# Design review: an antibody Fv against a Salimicrobium DUF3168 protein

The antibody covers a largely helical patch on a DUF3168 domain-containing protein from Salimicrobium. The surface runs from basic and aromatic side chains, across a stretch of small residues, to a glutamate and the loop that follows it.

Target sequence: MQTAIKEVHRSIFKALTSYAPLMEKVTGVLDGVNETQGFPYIEIGEPTINPWNTKNTIGENIVFVLHTWSKYPGYSETYDVMNLIYAAMTEQPLTMLGGFSVKKIESESKNAFKDIDGKTRHGVMNFRVYVNN

Starting design: VH: EVQLVESGGGLVQPGGSLRLSCAASGFDLRYYYLHWVRQAPGKGLEWVGWINIYIEDSDYADSVKGRFTISADTSKNTAYLQMNSLRAEDTAVYYCARILGNRRVLAYWGQGTLVTVSS VL: DIQMTQSPSSLSASVGDRVTITCRASQDIIKVLAWYQQKPGKAPKLLIYSASKLESGVPSRFSGSGSGTDFTLTISSLQPEDFATYYCQQYYTTPFTFGQGTKVEIK

A model of the two together, with the target as the first chain:
């Protein structure tokens, strides 16, 4: 059975880019392709895949790391974007491609800090997505 | 350096079909929403529909839904508007347009191609 | 569908005048509103996005404001090259509807 990682990635990308309040706050959503459009922006980080089997189904849980990058002095812009990411990920069911279905999405952790340059603010959000294969 | 060039416009009879092309350069068509917008002579702008190949998302205005189909050939970096069951009210200049980054606002426009539906 | 109503339908003004065009959405669209300029025989050109953000290369005499349902495009000092038709567009949800246009004529 194929892993759902590509389809979940595409579904997350669609969910973020389809949410108008978020897209009015950020310059873009990057998926590892380095096309800089200025700040603030979102990056979809490398996923981690784990098996998720119930007694009746076989599936996966996939952790995606969503990054917010901001040059605004202070954390308010970063927090605003992170709240909008949460809304975009949770207000509508993810549309799955390739025959997979999303059973649950959990927000596991949220963090924000200064990057090594002492200026850039970096938000990190982990989402766990449970899918049946 | 983003460029869009429409072609394929012309005269067609009511009930006929026509396929418009939108040749894209300076970006990979697969990853951006591409829109079709039309403008009847002397009239305002009307959104026709859009497609994004990567996320498999498309939608159409009610006035054309079921009759028009947007597609793309990613190997040629070209989008198409297939227009079937054409009517007189489909007479317009047809533009293809690309969004600004991941925003859904239309930053890049082609020059347009005229479609005339007349007996 | 979200209806966009522009006012006025047309106006005449002199070079140097301040020109104001309004756009009303039939429902709340936050700031998800664009303004386009179109000259005869040409494709539309993006002026303003997100209600108030100026597109690259657009002169600073253009400005936009508004939120929710009421939006305004202002040209602070009209120039001869500003003779055109102006359209607002909501891009909040499909279908992405345009206003009917405002033709600006220079006397």
């Amino acid at each position: 059975m194929q892993t759902a990682i590509k389809e979940v990635h595409r579904s997350i990308f669609k969910a973020l880019t389809s949410y108008a309040p978020l897209m009015e706050k950020v310059t873009g959503v990057l998926d590892g392709v380095n096309e800089t459009q200025g700040f603030p922006y979102i990056e979809i980080g490398e996923p981690t895949i784990n098996p998720w089997n119930t007694k009746n189904t076989i599936g996966e849980n996939i952790v995606f790391v969503l990054h917010t990058w901001s040059k605004y002095p202070g954390y308010s812009e970063t927090y605003d974007v992170m709240n909008l990411i949460y809304a975009a990920m949770t207000e509508q069911p993810l549309t799955m491609l390739g025959g997979f279905s999303v059973k649950k999405i959990e927000s596991e952790s949220k963090n924000a800090f200064k990057d090594i340059d002492g200026k850039t603010r970096h938000g990190v959000m982990n989402f766990r997505v449970y899918v049946n294969n | 350096e983003v460029q869009l060039v429409e072609s394929g416009g012309g005269l067609v009879q009511p009930g006929g079909s026509l396929r418009l092309s939108c040749a894209a350069s300076g970006f990979d068509l697969r990853y951006y929403y591409l829109h079709w917008v039309r403008q009847a002579p002397g009239k305002g702008l009307e959104w026709v529909g859009w497609i994004n190949i990567y996320i498999e998302d498309s939608d159409y205005a009610d006035s054309v839904k079921g009759r028009f189909t947007i597609s793309a050939d990613t190997s040629k970096n070209t989008a198409y508007l297939q227009m079937n069951s054409l009517r007189a009210e489909d007479t317009a200049v047809y533009y293809c347009a690309r969004i600004l980054g991941n925003r859904r606002v239309l930053a890049y426009w082609g020059q347009g191609t005229l479609v005339t539906v007349s007996s | 569908d979200i209806q966009m109503t522009q006012s006025p339908s047309s106006l005449s003004a002199s070079v140097g005048d301040r020109v104001t065009i309004t756009c009303r959405a039939s429902q709340d669209i936050i700031k998800v509103l664009a303004w386009y300029q179109q000259k005869p025989g040409k494709a539309p050109k993006l002026l303003i996005y997100s209600a108030s953000k100026l597109e690259s290369g657009v002169p600073s005499r253009f400005s936009g404001s508004g939120s929710g349902t009421d939006f305004t495009l202002t040209i602070s000092s009209l120039q001869p090259e500003d003779f055109a038709t102006y359209y607002c567009q909501q891009y909040y949800t499909t279908p992405f509807t345009f206003g009917q246009g405002t033709k600006v004529e220079i006397k």

The structures come from a prediction model, and every effect on binding is calculated from them, not measured. Residues are numbered sequentially along each chain, with no antibody numbering scheme.

In the starting design, heavy-chain Y54 and I55 rest on target F13, while heavy-chain E56 and D57 form salt bridges with target R10 and K14, respectively. Heavy-chain R103 and light-chain S50 and Y91 converge on target E24. Each candidate is built from the reference, the best design so far, and compared with it.

## Light-chain I30Q

The light-chain swap I30Q is disfavored by the calculation. In the reference, this CDR-L1 isoleucine lies against target P21, a natural pairing of nonpolar surfaces. With glutamine, the model cannot place the antibody reliably. Poorer packing is a possible cause, but there are no dependable contacts to confirm it. The starting design remains the reference.

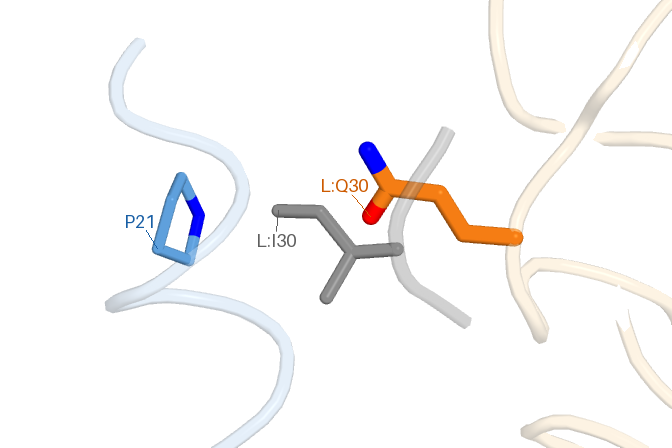
Light-chain I30Q beside target P21, with the old side chain in gray, the new one in orange and the target in blue. Each close-up shows one of several predicted models, with close polar atoms joined by dashes; a bond that most other predictions lack is treated as absent in the text.

## Heavy-chain N102A

Heavy-chain N102A has a negative predicted effect. The CDR-H3 asparagine touches target T17 and G28 and hydrogen-bonds to the backbone of target V29. Alanine's methyl group cannot make that bond, which may matter here, although the candidate's pose is too uncertain to interpret. The reference is unchanged.

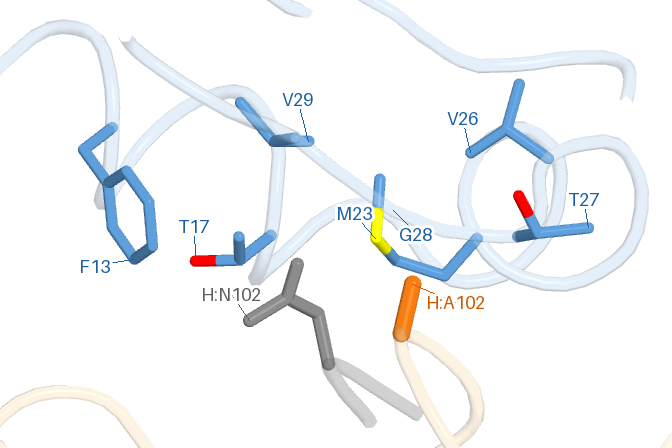
Heavy-chain N102A with nearby target residues, including T17, G28 and V29.

## Heavy-chain N52L and N102A, light-chain E55Q

Combining heavy-chain N52L and N102A with light-chain E55Q makes the antibody more likely to bind, by the model. Heavy-chain N52 has no stable target contact, whereas leucine just reaches target F13. Heavy-chain A102 gives up the asparagine's hydrogen bond and only grazes target M23, T27 and G28. Light-chain position 55 has no lasting contact in either form.

Elsewhere, heavy-chain Y54 gains a hydrogen bond to target D31 and loses its contacts with target R10, and heavy-chain R103 loses its bond to the backbone of target M23. Since N102A alone is disfavored, the benefit presumably depends on one or both accompanying swaps. All three enter the reference.

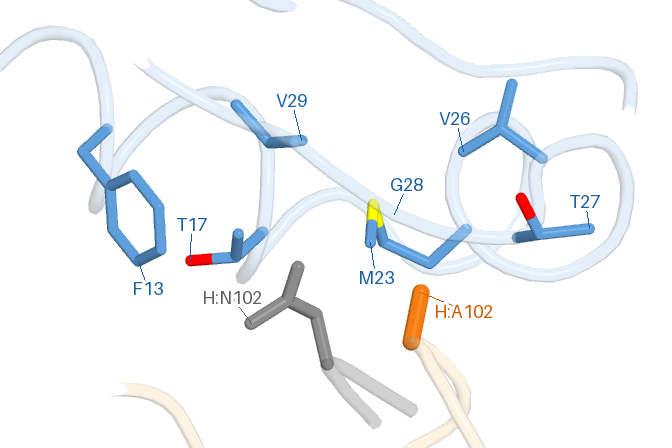
Heavy-chain N102A in the combined candidate, with target residues including M23, T27 and G28.

## Light-chain I30Q on the updated reference

On this background, light-chain I30Q is strongly disfavored by the calculation. The isoleucine's contact with target P21 again gives way to a complex that the model cannot settle. The swaps just adopted evidently do not make glutamine acceptable, and isoleucine stays.

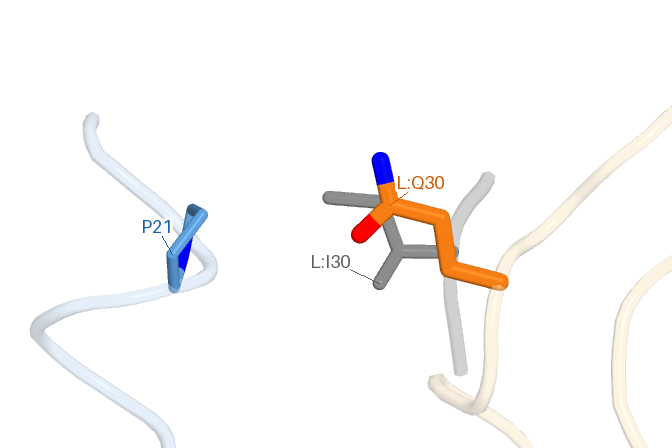
Light-chain I30Q and target P21.

## Light-chain P95R

The predicted effect of light-chain P95R is positive. Neither proline nor arginine holds a contact with the target from this CDR-L3 position. The differences appear in the heavy chain: Y33 gains a hydrogen bond to target T17, Y54 packs against target H9 and recovers its backbone hydrogen bond with target R10, and D57 stops packing against target K14.

Replacing proline frees the backbone, so an indirect adjustment of the loops is plausible, though unproven. The swap is carried forward.

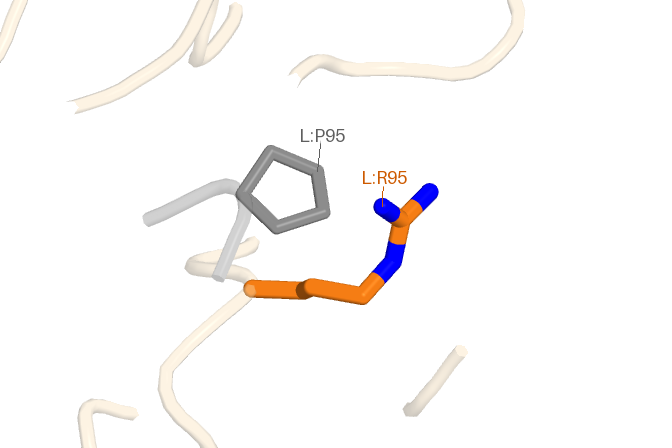
Light-chain P95R, with no target residue near enough to be drawn.

## Light-chain I30Q and V32I

Together, light-chain I30Q and V32I are favored by the calculation. Glutamine lies against target P21, as isoleucine does before the swap. At light-chain position 32, valine touches target A20, while the larger isoleucine also reaches target E24. Heavy-chain Y33 adds packing against target T17.

The extra carbon may fill space beside the helix and steady CDR-L1. However, V32I is never tested alone, and light-chain P95R has arrived since the earlier I30Q candidates, so the credit is uncertain. Both swaps join the reference.

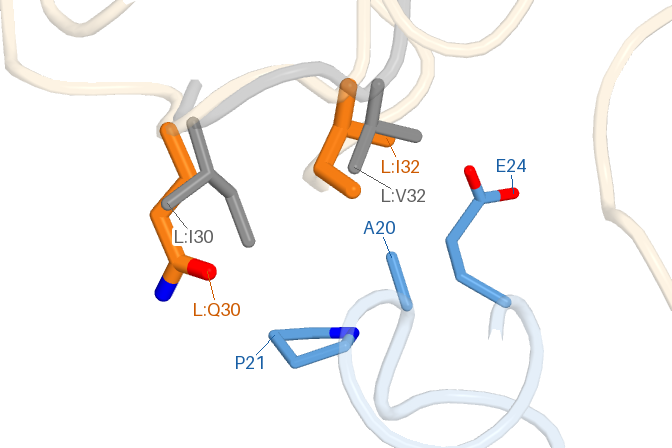
Light-chain V32I and I30Q with target A20, P21 and E24.

## Heavy-chain Y33H and E56D, light-chain T94H

With heavy-chain Y33H and E56D and light-chain T94H, the model finds binding much less likely. Histidine at heavy-chain position 33 loses the tyrosine's hydrogen bond and packing with target T17. Aspartate keeps glutamate's charge but is shorter, and the salt bridge to target R10 dwindles to a marginal touch. Light-chain H94 only brushes target T17 and S18, where threonine packs against S18.

Heavy-chain R104 also leaves target S18, although heavy-chain D57 gains packing with target K14 and light-chain I32 with target P21. The lost polar bonds are a likely cause, but no single swap can be blamed. None is kept.

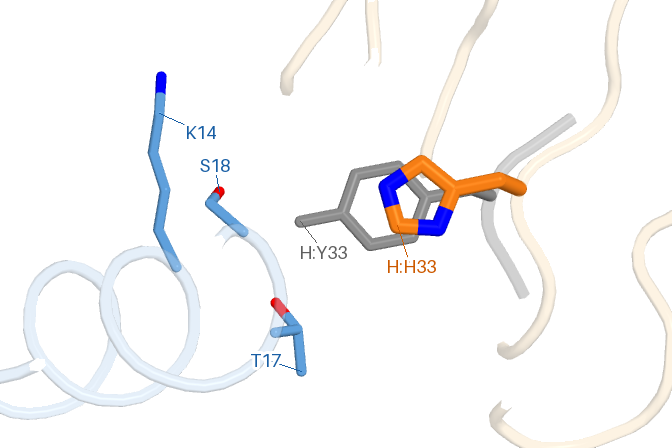
Heavy-chain Y33H with target K14, T17 and S18.

## Heavy-chain Y33R

Heavy-chain Y33R has a large negative predicted effect. Tyrosine both packs against target T17 and hydrogen-bonds to it, whereas arginine offers only a bond to its backbone. Losing the ring's flat surface probably matters, and a positive charge near target K14 may add to the cost. Tyrosine stays.

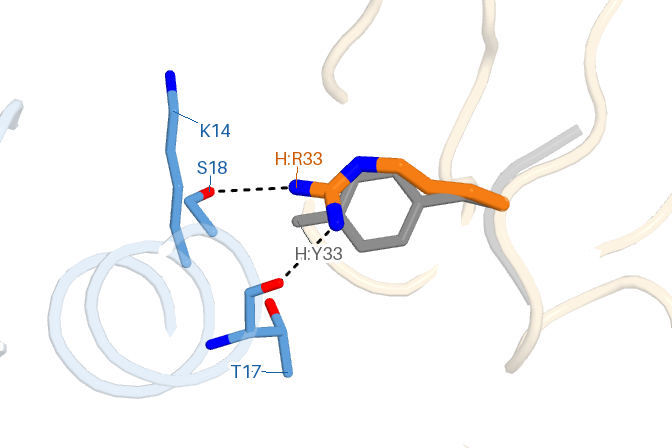
Heavy-chain Y33R near target K14, T17 and S18.

## Light-chain Q30L

Light-chain Q30L leaves the prediction about the same. Leucine rests on target P21 just as glutamine does, suggesting that a more hydrophobic side chain adds little in this setting. The reference keeps glutamine.

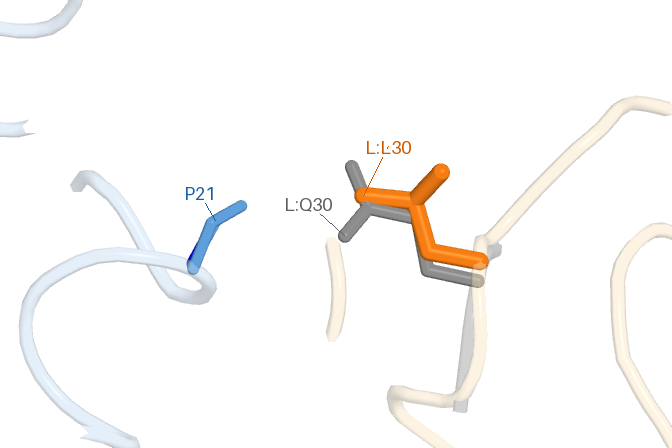
Light-chain Q30L beside target P21.

## Heavy-chain Y54W and E56P, light-chain Y91E

The candidate carrying heavy-chain Y54W and E56P and light-chain Y91E is strongly disfavored by the calculation. It yields no trustworthy pose, so only the old contacts offer clues. Heavy-chain Y54 hydrogen-bonds to target H9 and D31 and covers F13, heavy-chain E56 pairs with target R10, and light-chain Y91 bonds to and packs against target E24.

Tryptophan lacks the hydroxyl, proline removes a charge and constrains the loop, and the new glutamate could repel target E24. Any of these might contribute, and the reference stands.

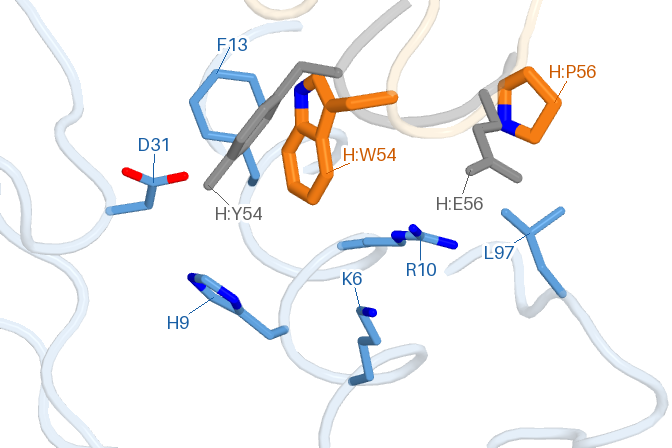
Heavy-chain Y54W and E56P with target residues including H9, R10, F13 and D31.

## Heavy-chain Y33W

The predicted effect of heavy-chain Y33W is roughly neutral. Tryptophan loses the hydrogen bond to target T17 but packs against both T17 and S18. Set beside the arginine result, this suggests that aromatic packing is the useful feature, with a broader ring perhaps compensating for the missing bond. Tyrosine is retained.

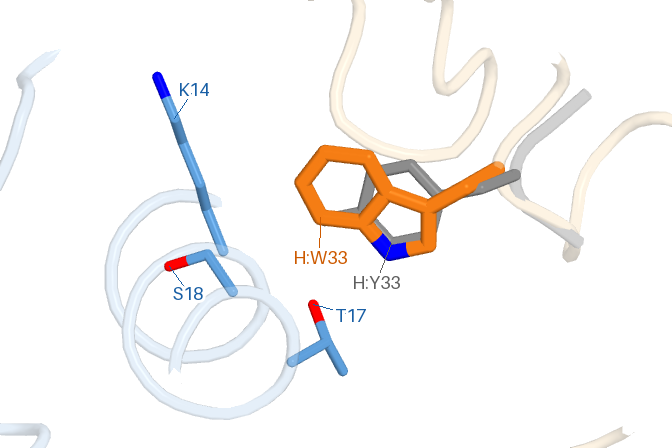
Heavy-chain Y33W with target K14, T17 and S18.

## Light-chain Q30F

With light-chain Q30F, the antibody is about as likely to bind, by the model. Phenylalanine does not maintain glutamine's contact with target P21 or find another partner. That contact therefore seems dispensable on this background, possibly because light-chain I32 supports the loop. Glutamine remains.

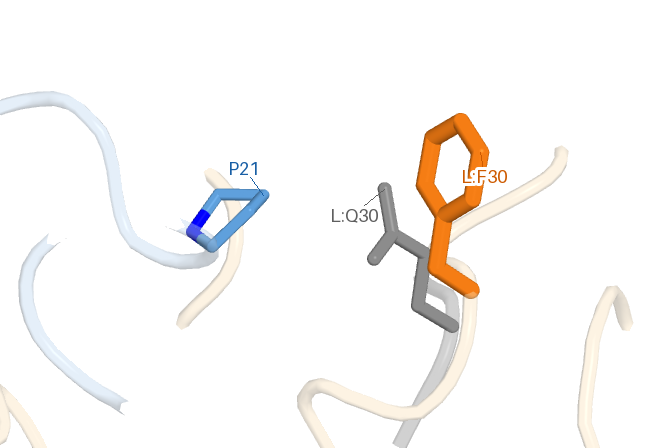
Light-chain Q30F and target P21.

## Heavy-chain E56I and A102W, light-chain T94L

Heavy-chain E56I and A102W with light-chain T94L have a strongly negative predicted effect. Where alanine touches only target T27, tryptophan spreads over target F13, T17, M23, T27 and G28, and its backbone hydrogen-bonds to that of T27. The new isoleucine lies against target R10 and L97 but cannot keep the salt bridge, and the leucine loses threonine's contact with target S18.

Heavy-chain R103 also loses its salt bridge to target E24, and heavy-chain R104 its packing against target S18. The bulky ring may displace CDR-H3, with the added surface failing to repay the lost charge pairs. The swaps are not tested separately, and all are dropped.

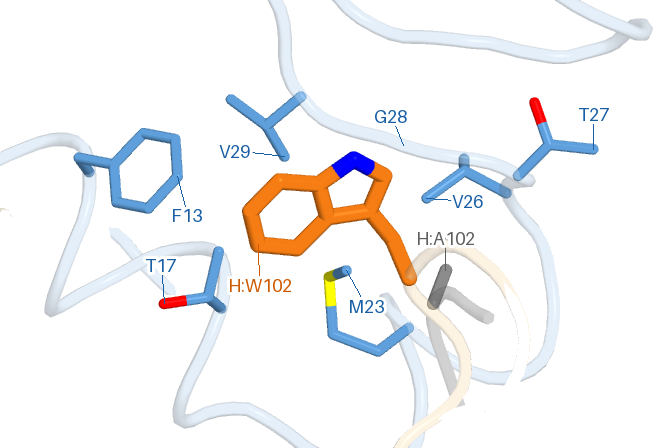
Heavy-chain A102W with target residues including F13, T17, M23, T27 and G28.

## Heavy-chain R104L

Heavy-chain R104L is favored by the calculation. Both side chains lie against target S18 and A20, and heavy-chain W50 now gains packing with target K14. Serine and alanine offer arginine no opposite charge, so leucine plausibly covers the same patch with less cost in shedding water and losing flexibility. This candidate becomes the reference.

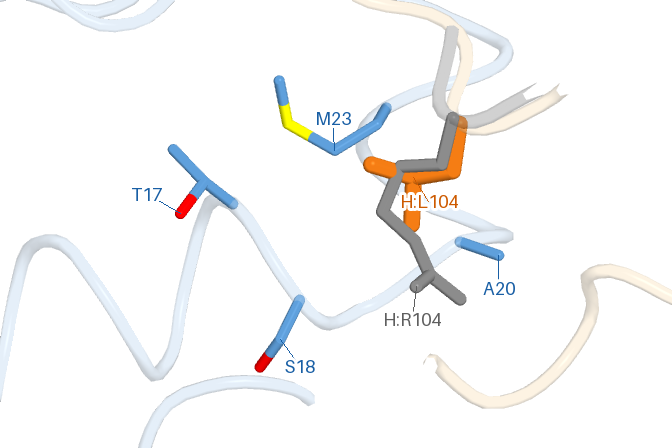
Heavy-chain R104L with target T17, S18, A20 and M23.

## Heavy-chain Y33H, A102T and L104F

Heavy-chain Y33H, A102T and L104F together make the antibody far less likely to bind, by the model. Histidine keeps only a faint touch on target T17, without tyrosine's hydrogen bond. Threonine retains alanine's contact with target T27, adds packing with M23 and bonds to the backbones of M23 and V26. Phenylalanine extends leucine's footprint to target T17, Y19 and M23.

In heavy-chain CDR-H2, I55 gains a backbone hydrogen bond with target R10, but W50 leaves target K14, L52 leaves target F13, and Y54 loses its bond to target H9. A bulkier CDR-H3 may unseat its neighbor, or the histidine may be responsible. None of these swaps is adopted.

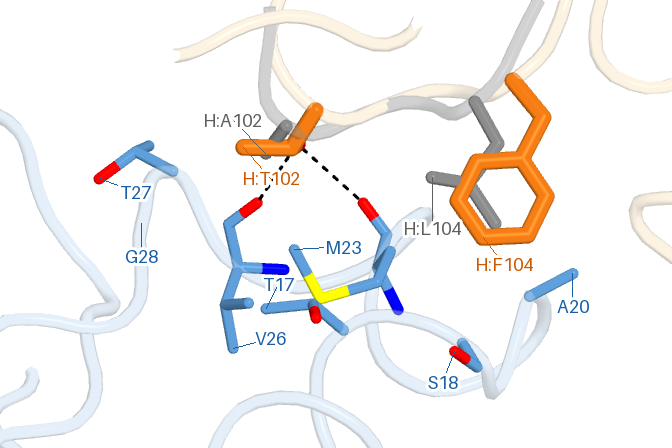
Heavy-chain L104F and A102T with target residues including S18, A20, M23 and V26.

## The final design

The best design carries heavy-chain N52L, N102A and R104L and light-chain I30Q, V32I, E55Q and P95R. The calculation strongly favors it over the start, and its interface is predicted with confidence.

Final design: VH: EVQLVESGGGLVQPGGSLRLSCAASGFDLRYYYLHWVRQAPGKGLEWVGWILIYIEDSDYADSVKGRFTISADTSKNTAYLQMNSLRAEDTAVYYCARILGARLVLAYWGQGTLVTVSS VL: DIQMTQSPSSLSASVGDRVTITCRASQDIQKILAWYQQKPGKAPKLLIYSASKLQSGVPSRFSGSGSGTDFTLTISSLQPEDFATYYCQQYYTTRFTFGQGTKVEIK

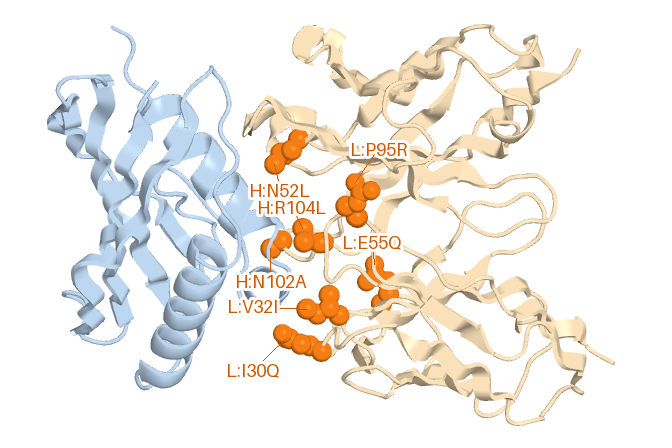
The final complex, with the target in pale blue, the antibody in pale orange and the side chains that differ from the start as orange spheres.

## What this target wants from a binder

The predictions favor complementary charges at both ends of the patch. Heavy-chain E56 and D57 pair with target R10 and K14, while target E24 takes a salt bridge from heavy-chain R103 and hydrogen bonds from light-chain S50 and Y91. Heavy-chain L52, Y54 and I55 cover target F13, with the tyrosine also bonding to target H9 and D31. Support for these positions comes from modelled contacts and combined swaps.

Between the ends, the model prefers uncharged packing: tyrosine or tryptophan at heavy-chain position 33 against target T17, and leucine at heavy-chain position 104 over target S18 and A20. Light-chain I32 and T94 flank the same stretch. Heavy-chain A102 and light-chain Q30 are favored only in combination with other swaps, and in the later background light-chain position 30 also tolerates leucine or phenylalanine.

The predictions argue against arginine at heavy-chain position 33. Less directly, they also caution against histidine there, against replacing heavy-chain E56 or light-chain T94, and against an acid facing target E24. Larger side chains at heavy-chain positions 102 and 104 add contacts, but appear only in strongly disfavored candidates that lose established interactions elsewhere.